# An antibody Fv against a Providencia helix-turn-helix protein

The surface this antibody covers is made of two helices and the loops beside one of them, with acidic side chains lying close to nonpolar ones. It belongs to a DNA-binding helix-turn-helix protein from Providencia. Every structure here is computed, and every effect comes from a model's assessment of the predicted interface rather than from measurement.

Target sequence: MNNNHTISEIIGHKIKFIRERKKLPLQEVADAVGIDEMQQIRYEKGQSRIPIDKLKQYADYFGINMVTFFIFTEVEKKKIREHVKKTEKFIS

Starting Fv: VH: QVKLVESGGGVVQPGRSLRLSCEASGFTFNNSAMHWVRQAPGKGLEWVAVIFLLSGKTYYADSVKGRFTISRDNSKNTVFMQMDSLRAEDTAVYYCHRTSPFLAEPLDYWGQGTLVTVSS VL: DIQMTQSPSTLSASVGDRVTITCRASQFISIYLAWYQQKPGKAPKLLIYKASNLQSGVPSRFSGSGSETHFTLTISSLQPDDVATYYCQEYRYRPSTFGQGTKVEIK

Backbone model:
């Protein structure tokens, strides 16, 4: 069973995007927030949930406000709405 | 104004210990990495250790692993290096070096250096 | 265990000459290479980061190129102020590694 979550995936992709814009290696970002490189990969792919404290560390590290991770584009909002509908249909 | 000041250098016999300090001012201490870089007299630069100030994660050069310990006190804007079991080959000027490879332009701040001499 | 090999060890050239220093990594480091300048009695100064990006305040006669394992620092027209020792550093891995240095002199 896939344990990924749409919001986790979106936030993970935002972290990856910022890292790639800054042209930073995975290990550099992982070290800054105190995790190993495999866990960094899992976060970026949305394969693990990011604890709130860790998300704060990413924000501090990148020099951005933590709420920035929750400013979703219209495409991302659409993905969230679609995921919610699938979840409701699945449990019915 | 960013400033780094090393202290704690001196002359010691082999097998003894020293503790170096690097006090920082003029920036937020919690979002960068602090390195120790040493230079033996007349020789090149040698990377020694790093601490990531946000996470506390550390790495060491093989030449000092198990003998040197880097640490921080973020409330005092200070990085330390405890140097145990000192050897003659540890004789060098020790620089603290602040860098942040995460910025579009990395930070590049160095202290003035502190001399450690290990001799009988 | 990454090794960084600089060449030449010493370079002597005239004012106005084009100077090239090379740095070779023993394994792939992508673009995560920096060049530093150090004058006697001073701390090092960053010139180039991410292989080719010029640090703010560094004269435009300095440039860097390369990727993967082979890198160069070029001074297009050597000036008296450029007499110094130059170091490459990989920062892809930990431990990080400096090259042995290249001393640049004027004839």

Numbering runs sequentially along each chain, without an antibody numbering scheme. On the target, one helix carries Q27, E28, D31, A32 and V33, flanked by loops holding K23, L24 and P25 on one side and G34 and I35 on the other. A second helix supplies Q57, D60 and Y61.

Each variant is compared with the parent sequence, the best design up to that point, which is initially the starting Fv.

## Heavy-chain S55→N/Y59→F/F102→V

Heavy-chain S55→N/Y59→F/F102→V leaves predicted affinity about the same, and the parent sequence stays. In CDR-H2, N55 keeps serine's hydrogen bond to the target's D31 backbone and adds one to the A32 backbone. F59 still lies against D31 but lacks the hydroxyl that bonded to it. In CDR-H3, V102 gives up target E28 and picks up packing against K22 and F62. Gains and losses may cancel.

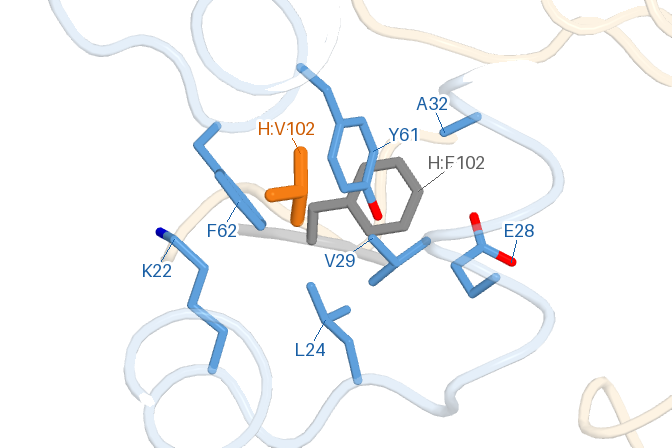
Heavy-chain F102→V near target K22, L24, E28, Y61 and F62, with the old side chain gray, the new one orange and target residues blue. Here and below, any dashes link polar atoms that lie close in one sampled model; the discussion ignores those that don't recur across predictions.

## Heavy-chain F52→T with light-chain Y91→H/Y93→M

With heavy-chain F52→T and light-chain Y91→H/Y93→M, the Fv is expected to be a far weaker binder, and the changes are dropped. The model cannot place it with confidence. In the parent sequence, F52 of CDR-H2 rests on target D31 and A32, while neither CDR-L3 tyrosine makes steady contact. Losing the phenyl ring is a plausible cause, but this variant does not isolate it.

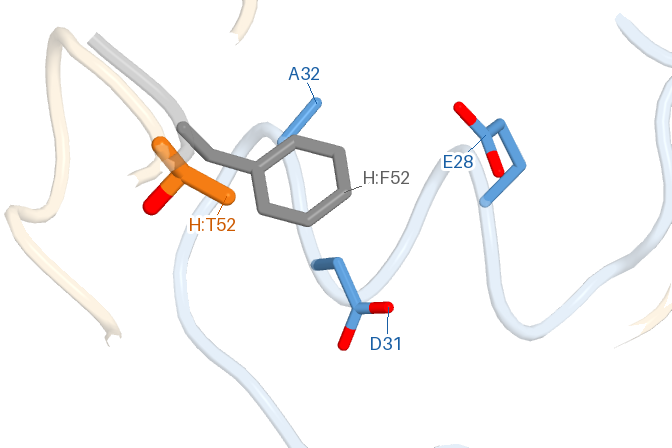
Heavy-chain F52→T beside target E28, D31 and A32, with the variant laid onto the parent's pose.

## Heavy-chain S55→F

Heavy-chain S55→F is predicted to weaken binding and is set aside. Serine sits against target V33 and bonds to the D31 backbone, whereas phenylalanine yields no reliable pose. A broad, rigid ring may be hard to fit so close to the end of the target helix.

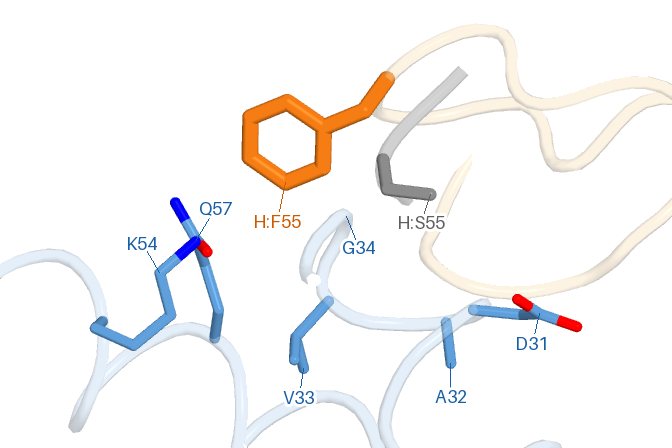
Heavy-chain S55→F with target D31, A32, V33, G34, K54 and Q57.

## Heavy-chain L103→T with light-chain I31→N/R94→H

The predicted effect of heavy-chain L103→T with light-chain I31→N/R94→H is roughly neutral, so the parent sequence stands. Light-chain R94, in CDR-L3, forms salt bridges with target E28 and D31, which H94 only grazes. Light-chain N31 loses isoleucine's contact with target K23, and heavy-chain T103 just brushes L24.

Elsewhere, light-chain Y32 loses its bond to the K23 backbone, while heavy-chain S55 gains a backbone hydrogen bond with target A32 and heavy-chain F102 reaches P25. These gains might offset the losses.

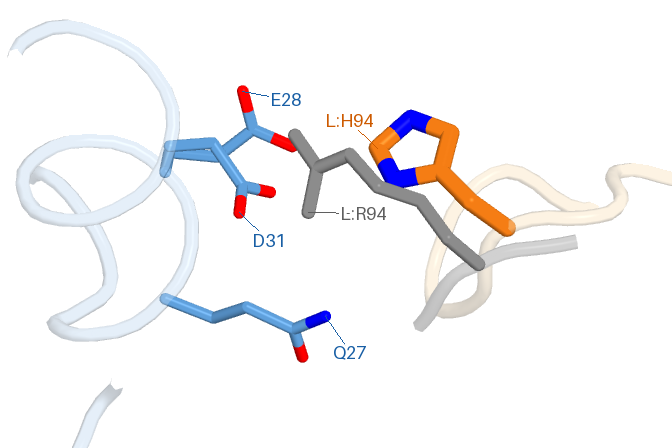
Light-chain R94→H beside target Q27, E28 and D31.

## Heavy-chain S55→M

Heavy-chain S55→M makes little difference to predicted affinity and is not kept. Methionine gives up the hydrogen bond to the target's D31 backbone but spreads across V33, G34 and Q57. Size alone therefore seems not to explain the phenylalanine result: a flexible chain can probably bend along a surface where a ring cannot.

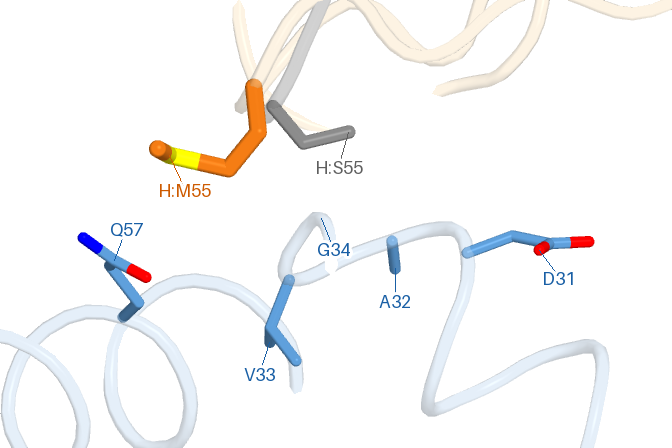
Heavy-chain S55→M among target D31, A32, V33, G34 and Q57.

## Light-chain R94→K

After light-chain R94→K, predicted affinity is essentially unchanged, and arginine stays. Lysine preserves the salt bridges to target E28 and D31, though it no longer packs against D31. These acids lie about a helical turn apart, so a long, positively charged side chain can reach both.

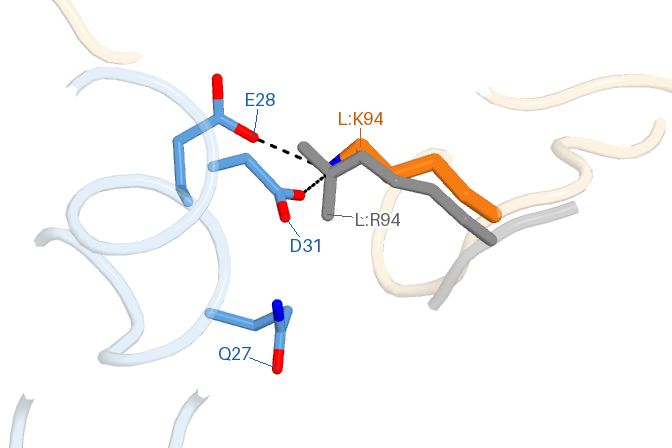
Light-chain R94→K with target Q27, E28 and D31.

## Light-chain R94→T

Light-chain R94→T gives a much poorer predicted binder and is discarded. No dependable pose emerges. Threonine is short and uncharged, so it cannot replace the salt bridges to target E28 and D31. Histidine was tolerated without them, but it came with other changes and still just reached the acids.

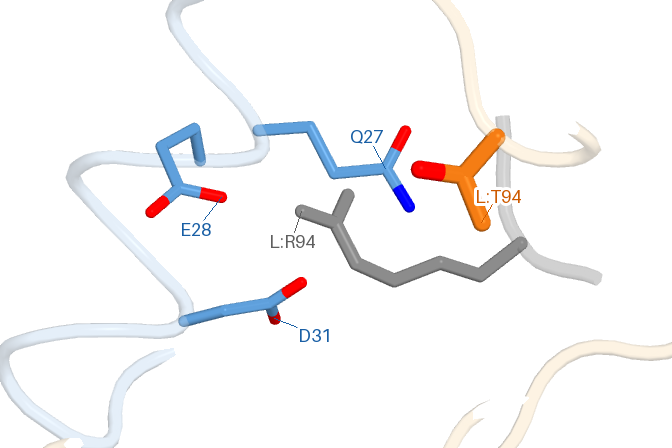
Light-chain R94→T near target Q27, E28 and D31.

## Heavy-chain S55→A

Heavy-chain S55→A is predicted to strengthen binding, and this variant becomes the parent sequence. Alanine keeps the contact with target V33 and loses the hydrogen bond to the D31 backbone. A hydroxyl must shed water to enter an interface, and serine's bond may not repay that cost. A methyl group offers a compact nonpolar fit against valine, perhaps without the burden of accommodating a long methionine.

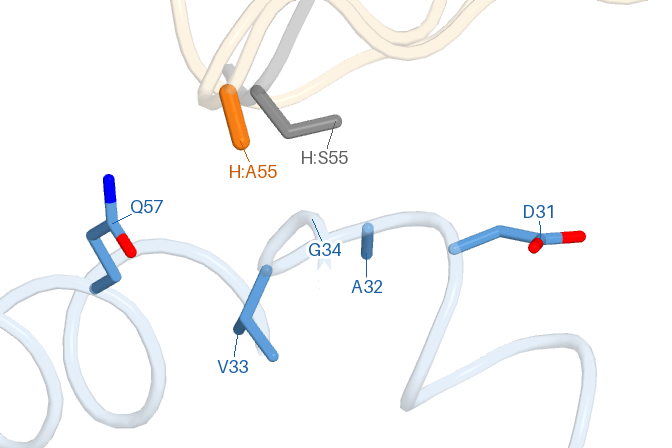
Heavy-chain S55→A with target D31, A32, V33, G34 and Q57.

## Light-chain Y32→V/R94→Q

Predicted affinity is far lower for light-chain Y32→V/R94→Q, and neither change is carried forward. The pose becomes uncertain. In the parent sequence, Y32 of CDR-L1 bonds to the target's K23 backbone and lies against P25, while R94 pairs with E28 and D31. Valine has no hydroxyl and glutamine no charge, so either loss, or both, could be responsible.

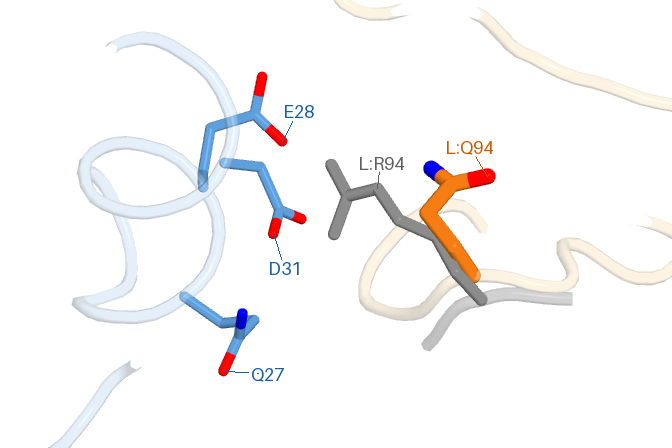
Light-chain R94→Q near target Q27, E28 and D31, with the variant laid onto the parent's pose.

## Light-chain R94→M

For light-chain R94→M, the predicted effect is strongly negative, so arginine remains. The model finds no convincing placement. Methionine has much of lysine's reach and flexibility but cannot form salt bridges with target E28 and D31. The comparison suggests that these acids need a charged, or at least suitably polar, partner and that length is not enough.

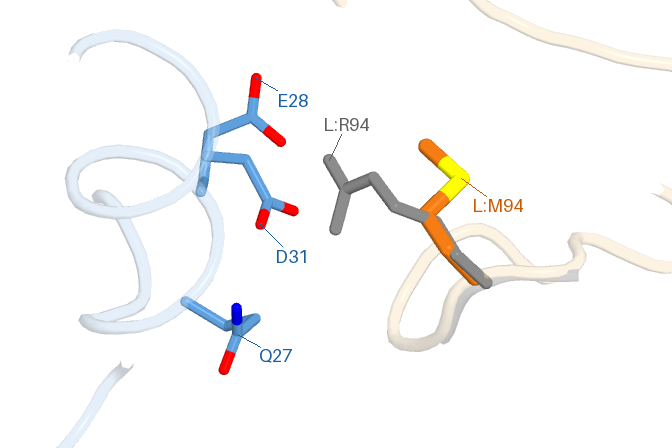
Light-chain R94→M near target Q27, E28 and D31, with the variant laid onto the parent's pose.

## Heavy-chain F52→I

Heavy-chain F52→I is expected to be a much weaker binder and is not adopted. Isoleucine still touches target D31 but loses A32. Nearby, heavy-chain L54 comes away from target Q57 and D60, and heavy-chain A55 from V33. New contacts appear, including heavy-chain P101 with target Y61 and light-chain Y91 with P25, but apparently do not compensate. The flat ring may seat the whole CDR-H2 loop in a way that a branched side chain cannot.

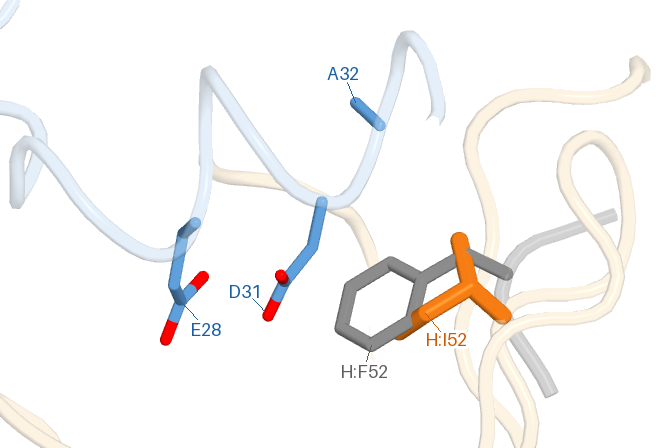
Heavy-chain F52→I beside target E28, D31 and A32.

## Heavy-chain L54→N/A55→S

With heavy-chain L54→N/A55→S, predicted affinity is lower, and the parent sequence is retained. Leucine spans target Q57, D60 and Y61, while asparagine reaches only Q57. Serine recovers its bond to the D31 backbone, but this reverses a favorable change, so the decline cannot be assigned to the lost leucine packing alone.

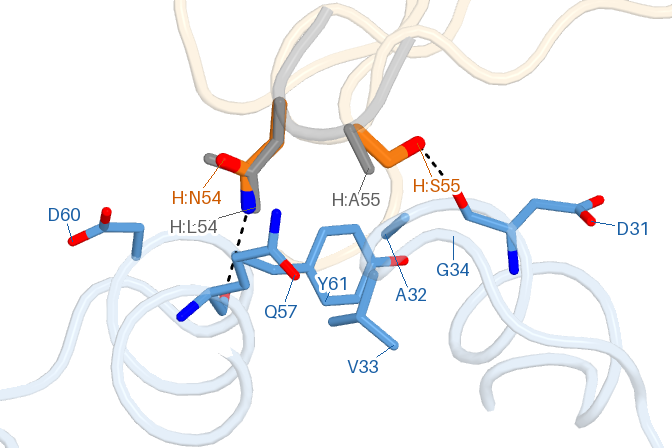
Heavy-chain L54→N/A55→S with target D31, A32, V33, G34, Q57, D60 and Y61.

## Heavy-chain L54→D/Y59→T/F102→L

Heavy-chain L54→D/Y59→T/F102→L is predicted to weaken binding greatly and is dropped. With no trustworthy pose, only the parent's contacts offer clues. Aspartate would put a negative charge near target D60. Threonine is probably too short for tyrosine's hydrogen bonds to Q27 and D31, and leucine replaces a ring lying across L24, P25 and E28. Their separate contributions are unknown.

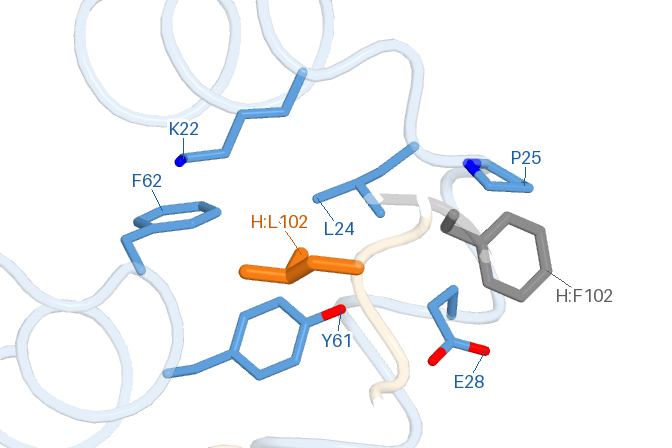
Heavy-chain F102→L near target K22, L24, P25, E28, Y61 and F62, with the variant laid onto the parent's pose.

## Heavy-chain L54→I/E105→Q with light-chain Y93→R

Heavy-chain L54→I/E105→Q with light-chain Y93→R is a better predicted binder and becomes the parent sequence. Isoleucine covers the same target residues as leucine: Q57, D60 and Y61. The other positions, in CDR-H3 and CDR-L3, make no steady contact before or after, so the contacts do not explain the gain. A subtly better fit is possible, as is a benefit from making the Fv more positive opposite an acidic patch.

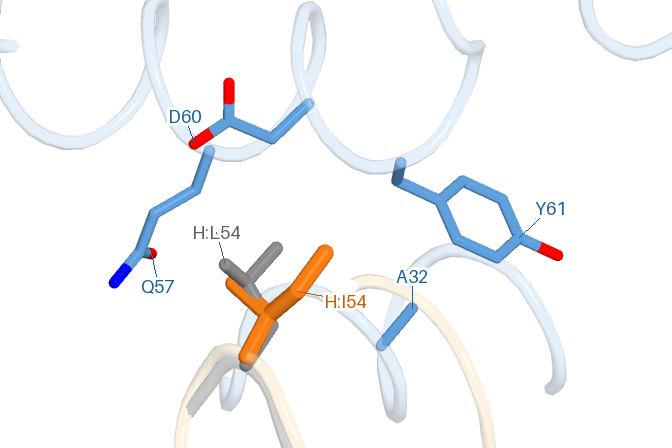
Heavy-chain L54→I with target A32, Q57, D60 and Y61.

## Heavy-chain F29→S/P101→L

The predicted effect of heavy-chain F29→S/P101→L is positive, and both changes enter the parent sequence. Neither position steadily touches the target in either design, but heavy-chain N31 gains a hydrogen bond to the target's Y61 backbone. Replacing a bulky residue in CDR-H1 and a rigid proline in CDR-H3 may let the loops settle differently, though neither change can be credited alone.

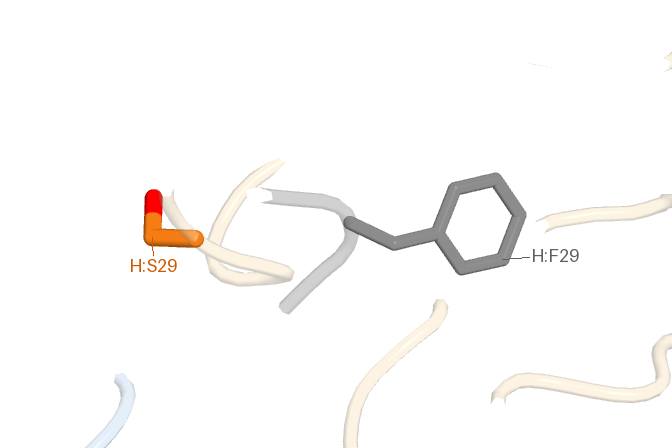
Heavy-chain F29→S, with the old binder laid onto the new pose and no target residue close enough to draw.

## Heavy-chain F102→R

Heavy-chain F102→R is expected to be a weaker binder, so phenylalanine stays. Both side chains pack against target P25 and E28, and arginine forms no salt bridge despite the neighboring acid. The contacts leave the difference unexplained, although a nonpolar group may suit the proline surface better.

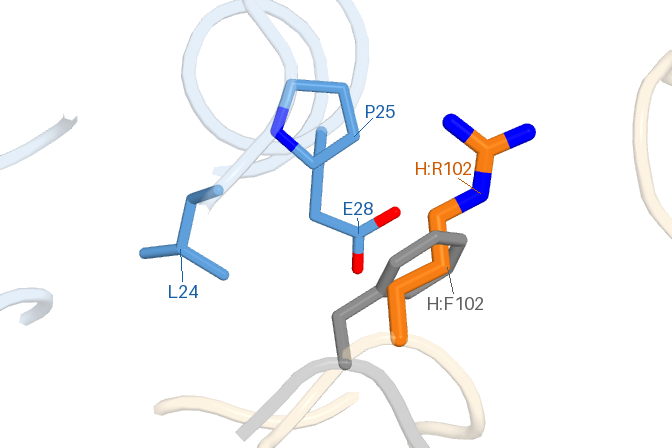
Heavy-chain F102→R beside target L24, P25 and E28.

## The resulting Fv

The best design overall carries heavy-chain F29→S/L54→I/S55→A/P101→L/E105→Q and light-chain Y93→R. Its predicted affinity is far higher than that of the starting Fv, and its interface is modelled with confidence.

Final Fv: VH: QVKLVESGGGVVQPGRSLRLSCEASGFTSNNSAMHWVRQAPGKGLEWVAVIFLIAGKTYYADSVKGRFTISRDNSKNTVFMQMDSLRAEDTAVYYCHRTSLFLAQPLDYWGQGTLVTVSS VL: DIQMTQSPSTLSASVGDRVTITCRASQFISIYLAWYQQKPGKAPKLLIYKASNLQSGVPSRFSGSGSETHFTLTISSLQPDDVATYYCQEYRRRPSTFGQGTKVEIK

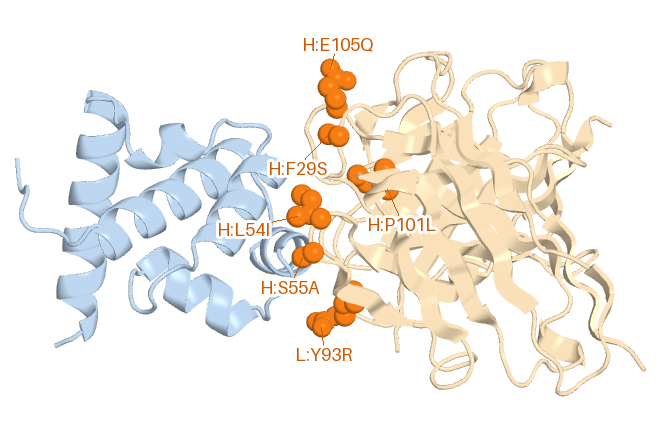
The final complex, with the target pale blue, the binder pale orange and side chains that differ from the start as orange spheres.

## What this target wants from a binder

The predictions favor an interface centered on target D31. Light-chain position 94 is best supported as arginine or lysine, bridging E28 and D31. Heavy-chain K57 and Y59 add a salt bridge and hydrogen bonding to D31, although neither was changed alone.

Around these, the predictions favor nonpolar heavy-chain side chains: phenylalanine at 52 over target D31 and A32, isoleucine or leucine at 54 against Q57, D60 and Y61, and a small alanine at 55 against V33. Heavy-chain F102 and L103 cover target P25 and L24 respectively, and heavy-chain N31 bonds to the Y61 backbone. Positions without direct contact are also worth exploring.

The predictions argue against threonine or methionine at light-chain 94 and, in the heavy chain, against isoleucine at 52, phenylalanine at 55 and arginine at 102. Asparagine or aspartate at heavy-chain 54 also looks unpromising, though both were seen only alongside other changes.